# Antibody swaps against an Lrp/AsnC family regulator

The target is an Lrp/AsnC family transcriptional regulator from Propioniciclava.

Target sequence: MERIDEQIIGLLSRDGRMSYTDLGKATGLSTSAAQQRVRRLEQRGVITGYKAIVDPQALGKLLTGFVSVRLRDDMSEDELPELIADLPEVVSCYSMAGLASYLLKVQVESPADLERVLKEIRHRVSVATETQLVLSVPYADRPLV

Starting antibody Fv: VH: EVQLLESGGGLVQPGGSLRLSCAASGFTVSGSAMSWVRQAPGKGLEWVSAIKGSRGKIYYADSVKGRFTISRDNSKNTLYLQMNSLRAEDTAVYYCAKYQNNRFYWGQGTLVTVSS VL: DIQMTQSPSSLSASVGDRVTITCRASQSIGIFLNWYQQKPGKAPKLLIYAASNLQSGVPSRFSGSGSGTDFTLTISSLQPEDFATYYCQQFYHTPILTFGQGTKVEIK

Every structure and binding outcome here is a computational estimate, and none has been measured.

## The light chain's CDR3 and the heavy chain's CDR2

The first trial is L:Tyr92Phe. (H: and L: mark the antibody's heavy and light chains, target residues have no prefix, and each chain is numbered sequentially.) The tyrosine rests against Pro111 and Ala112 and hydrogen-bonds to Glu115. How does the variant compare with the starting design, our incumbent, in predicted affinity?

It matches it closely, so the incumbent stays. Phenylalanine lies against all three residues and keeps a backbone hydrogen bond to Ala112. The hydroxyl's bond to Glu115 appears dispensable.

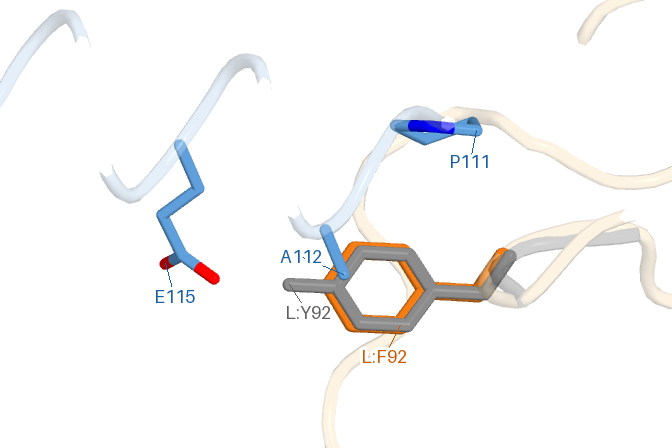
L:Tyr92Phe, with the old side chain gray, the new one orange, and target residues Pro111, Ala112 and Glu115 blue. In every panel, a dashed line is a polar contact in that particular model; some don't hold up in repeat predictions, and the text doesn't count them.

H:Ser54 hydrogen-bonds to the backbone of Ala58, while L:Tyr92 covers the Pro111 helix. Do H:Ser54Trp and L:Tyr92Arg together give better affinity?

No, far poorer predicted affinity, and both are dropped. The variant cannot be placed reliably on the target. Crowding by tryptophan and loss of the tyrosine ring are both plausible causes.

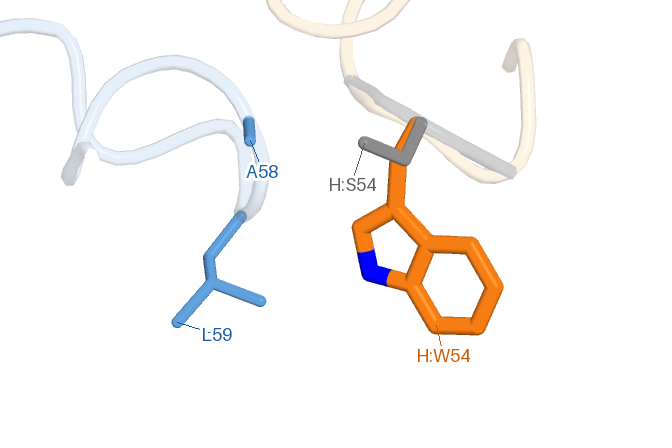
H:Ser54Trp laid onto the earlier design's pose, beside Ala58 and Leu59.

## The heavy chain's CDR3 and the target's leucines

H:Asn102 only grazes Leu63, Leu133, Val134 and Leu135. Is H:Asn102Leu a neutral swap?

No, it is predicted to be highly beneficial, and the variant becomes the incumbent. Leucine settles against Leu133 and Leu135, though L:Thr94 loses contact with Ser110. This greasy patch probably favors a hydrocarbon side chain over an amide, which is costly to strip of water.

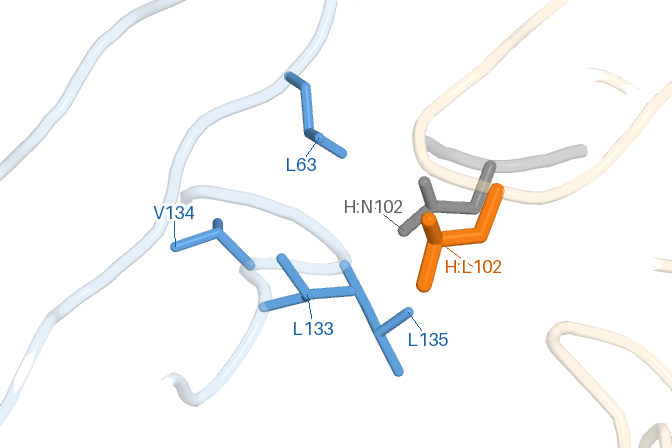
H:Asn102Leu with Leu63, Leu133, Val134 and Leu135.

H:Tyr99 leans on Leu62 and hydrogen-bonds to its backbone. How does H:Tyr99Trp compare with the incumbent?

The two are about level in computed affinity, so tyrosine stays. Tryptophan makes the same contacts, while L:Phe32 slips off Leu63. Either aromatic seems able to serve here.

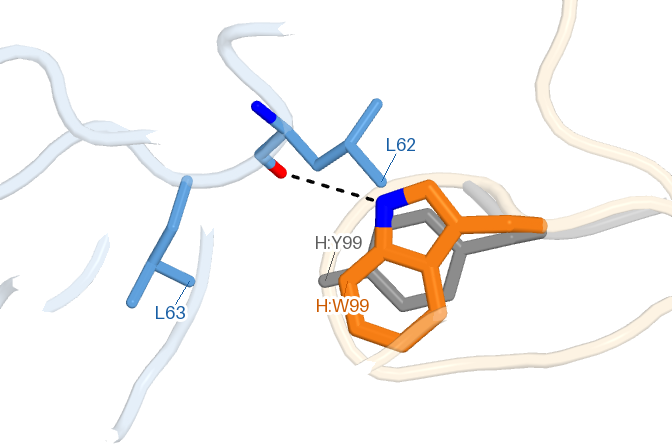
H:Tyr99Trp with Leu62 and Leu63.

H:Ser54 sits against Ala58, bonded backbone to backbone, and H:Leu102 covers Leu133 and Leu135. Do H:Ser54Gly and H:Leu102Gln improve affinity?

No, predicted affinity is far poorer, and the incumbent stands. No dependable model of the complex emerges. Glutamine returns an amide to the hydrophobic patch and glycine may loosen its loop, but this trial cannot divide the blame.

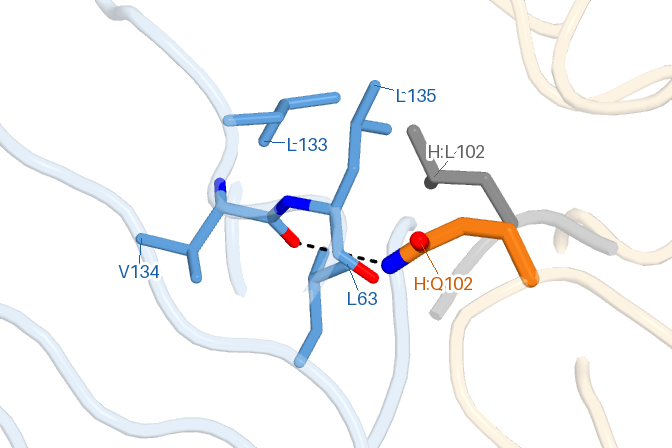
H:Leu102Gln with Leu63, Leu133, Val134 and Leu135.

## Around Gln57 and Ala58, and across to the light chain

H:Ser32, in CDR1, makes only glancing contact with Gln57. Is H:Ser32Asp neutral for binding?

No, it is predicted to be detrimental, and serine stays. The aspartate lands near the target's Asp55, where the negative charges probably repel.

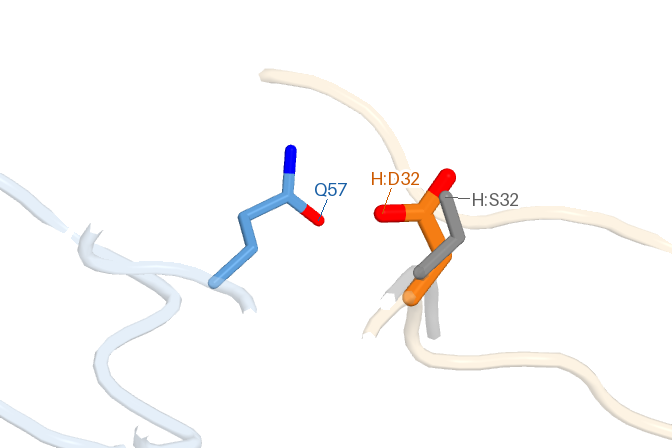
H:Ser32Asp beside Gln57.

In the incumbent, H:Lys98 just brushes Gln57, and the framework residue L:Tyr49 rests on Leu135. How does a variant with H:Lys98His and L:Tyr49Met compare?

It falls short in predicted affinity and is set aside. Histidine also just brushes Gln57, while methionine finds no lasting contact. H:Gln100 now meets Gln57 and H:Asn101 bonds to the Leu62 backbone, but hydrogen bonds from H:Tyr99 to Leu62 and from H:Asn101 to Leu135 disappear. Losing the ring over Leu135 may be the cost, though the CDR3 rearrangement could matter as much.

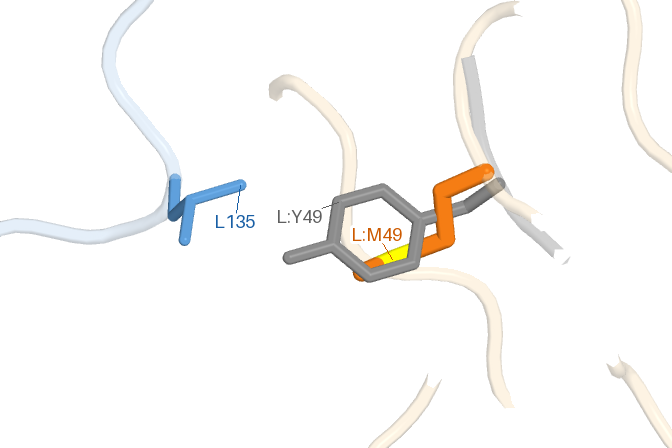
L:Tyr49Met beside Leu135.

H:Ser54 still meets Ala58, and L:Tyr92 spans Pro111, Ala112 and Glu115. Do H:Ser54Val and L:Tyr92Trp give better affinity than the incumbent has?

Yes, better predicted affinity, and both are carried forward. Each keeps its neighbors and its backbone hydrogen bond, although the bond to Glu115 goes and L:Phe91 eases off Pro111. More nonpolar surface against the two helices may explain the gain, but neither swap can be credited alone.

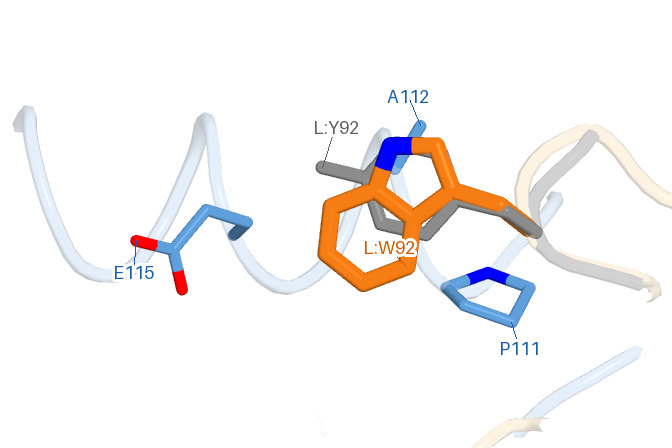
L:Tyr92Trp with Pro111, Ala112 and Glu115.

## Around Leu133 and Leu135

H:Arg103 hydrogen-bonds to the Leu135 backbone, and L:Ile31 scarcely reaches Leu133. Is the pairing of H:Arg103Phe and L:Ile31Tyr neutral?

Yes, it is neutral in the prediction, and neither is kept. The tyrosine gains a hold on Leu133, while the phenylalanine has no consistent partner. Elsewhere, contacts form with Gln57, Ser110 and Pro111, but H:Tyr99 gives up contacts with Leu62. Gains and losses may simply cancel.

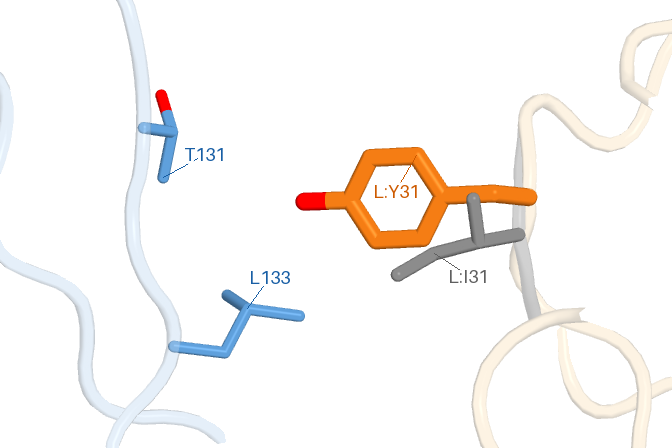
L:Ile31Tyr with Thr131 and Leu133.

H:Leu102 lies against Leu133 and Leu135. How does H:Leu102Met compare with the incumbent?

Its modelled affinity is a close match, so leucine remains. Methionine covers the same residues and reaches Leu63 too. Set beside the asparagine result, this suggests that hydrophobic character matters more here than exact shape.

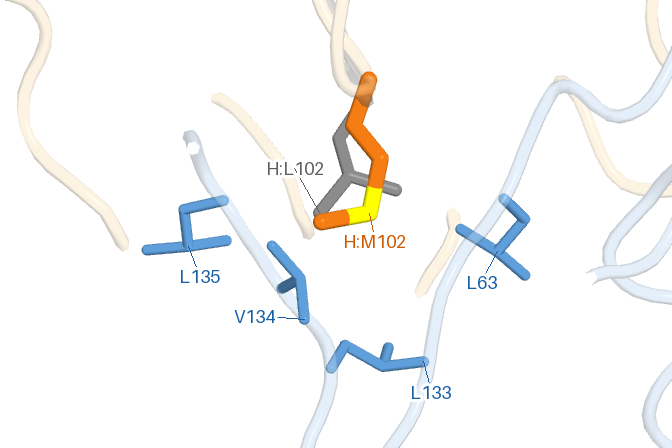
H:Leu102Met with Leu63, Leu133, Val134 and Leu135.

H:Gly31 skims Gln57 and Ala58, and L:Tyr49 sits on Leu135. Do H:Gly31Ser and L:Tyr49Phe raise affinity?

No, predicted affinity is about equal, and the incumbent is unchanged. Serine makes closer contact with Ala58, and phenylalanine still covers Leu135. The ring at L:49 seems sufficient for that contact without its hydroxyl.

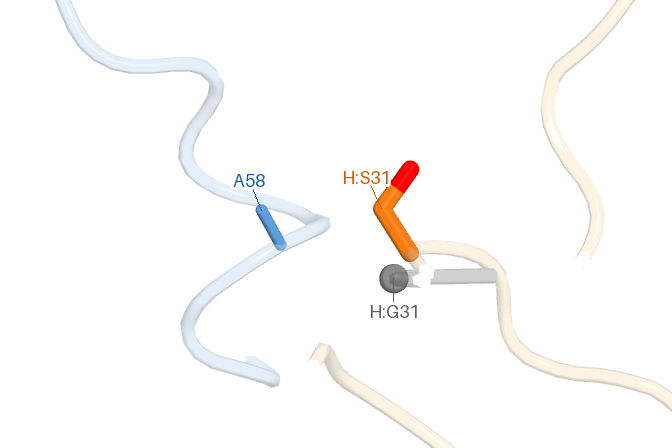
H:Gly31Ser beside Ala58.

## From Leu62 to Glu109 and the Pro111 helix

H:Lys52 touches Gly60 and forms a salt bridge with Glu109, while H:Tyr99 engages the side chain and backbone of Leu62. Are H:Lys52Val and H:Tyr99Trp neutral together?

No, they are predicted to be beneficial, and both join the incumbent. Yet valine only skirts Gly60 and Leu62, and tryptophan's contact with Gln57 and Leu62 is faint. L:Thr94 now bonds to the Glu109 backbone and L:Phe91 returns to Pro111, while H:Leu102 loses Leu133 and H:Arg103 loses its bond to Leu135.

The tryptophan alone made little difference earlier, which points to the valine or the combination. The contacts give no clear explanation, though a salt bridge can cost as much in lost hydration as it repays.

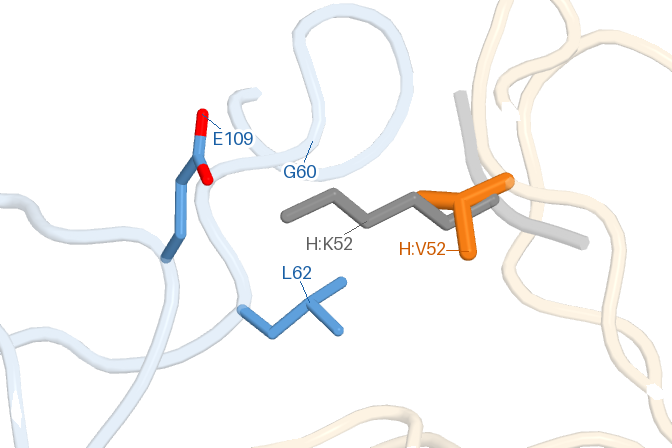
H:Lys52Val with Gly60, Leu62 and Glu109.

L:Leu97, in CDR3, has no regular contact with the target. How does L:Leu97Val compare with the incumbent?

It outperforms it in predicted affinity and takes its place. Valine makes no regular contact either, and H:Asn101 loses touch with Ser136, so the contacts do not explain the gain. An indirect effect on how the loops sit is possible.

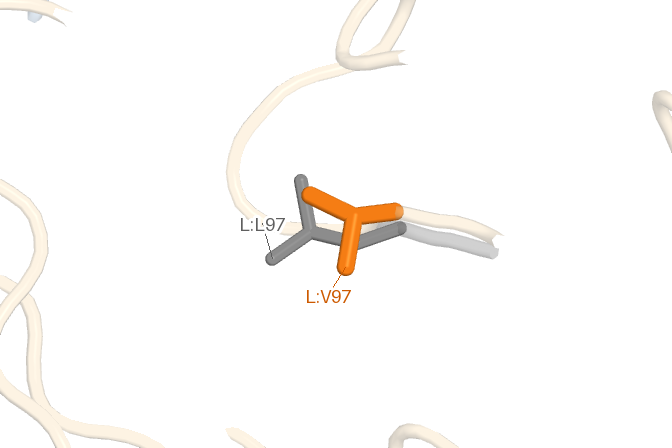
L:Leu97Val, with no target residue near enough to be drawn.

L:Phe91 presses against Pro111. Does L:Phe91Val give better affinity?

No, poorer predicted affinity, and phenylalanine stays. Valine hardly reaches the proline, and heavy-chain contacts gained with Gln57, Leu63 and Leu135 do not compensate. Aromatic rings stack well on proline, and valine is probably too short to substitute.

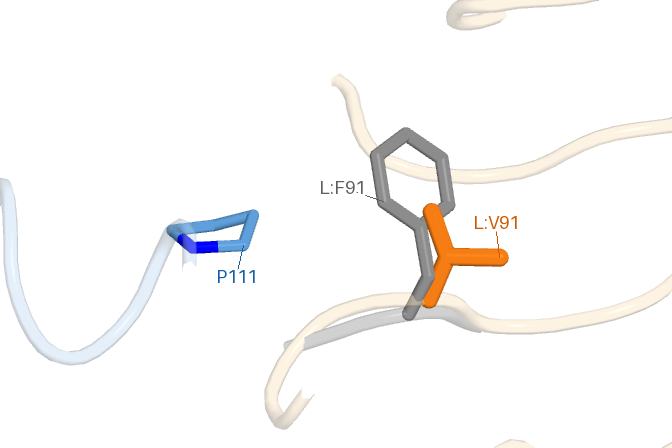
L:Phe91Val beside Pro111.

H:Gly53 lightly touches Gln57 and Ala58, and L:Trp92 spreads over Pro111, Ala112 and Glu115. Is the combination of H:Gly53Phe and L:Trp92Leu neutral?

No, it is predicted to be severely detrimental, and both are dropped. Phenylalanine finds no stable partner, and leucine keeps Pro111 and Ala112 but loses Glu115. Backbone hydrogen bonds from H:Val54 to Ala58 and from H:Trp99 to Gln57 vanish, although new contacts appear, including a salt bridge from H:Lys57 to Glu109. Replacing glycine may distort CDR2, and leucine covers less of the helix; either could be responsible.

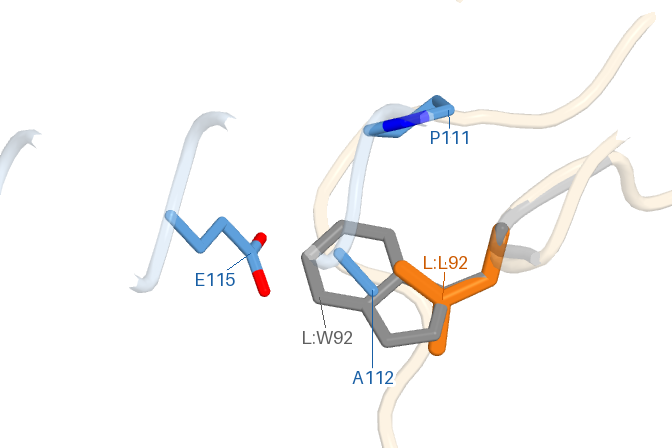
L:Trp92Leu with Pro111, Ala112 and Glu115.

## The whole interface

The best design carries H:Lys52Val, H:Ser54Val, H:Tyr99Trp, H:Asn102Leu, L:Tyr92Trp and L:Leu97Val. It is predicted to bind far better than the start, and its interface is modelled with confidence.

Its sequence: VH: EVQLLESGGGLVQPGGSLRLSCAASGFTVSGSAMSWVRQAPGKGLEWVSAIVGVRGKIYYADSVKGRFTISRDNSKNTLYLQMNSLRAEDTAVYYCAKWQNLRFYWGQGTLVTVSS VL: DIQMTQSPSSLSASVGDRVTITCRASQSIGIFLNWYQQKPGKAPKLLIYAASNLQSGVPSRFSGSGSGTDFTLTISSLQPEDFATYYCQQFWHTPIVTFGQGTKVEIK

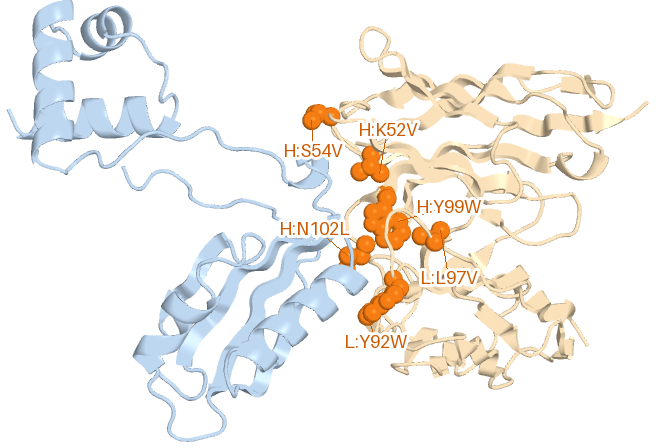
The final complex, with the target pale blue, the binder pale orange, and side chains that differ from the start as orange spheres.

So what does this target want from a binder? The predictions favor hydrophobic cover for its leucines. The clearest case is leucine or methionine at H:102, facing the patch around Leu135. An aromatic at L:49 also covers Leu135, while H:Ala33 and an aromatic at H:99 meet Leu62.

On the Pro111 helix they favor rings at L:91 and L:92, with L:Phe32 spanning Pro111 and Leu133. Hydrogen bonds involving backbone atoms link H:Gly31 and H:Val54 to Ala58, H:Trp99 to Gln57, L:Trp92 to Ala112 and L:Thr94 to Glu109. Compact valines suit H:52, H:54 and L:97, and neither the Glu109 salt bridge nor the Glu115 hydrogen bond appears necessary.

The predictions argue against an amide at H:102, a negative charge at H:32 near Asp55, and a short side chain at L:91. Less certainly, because these swaps came in pairs, they also disfavor bulky rings at H:53 or H:54, glycine at H:54, and removal of the ring at L:49 or L:92.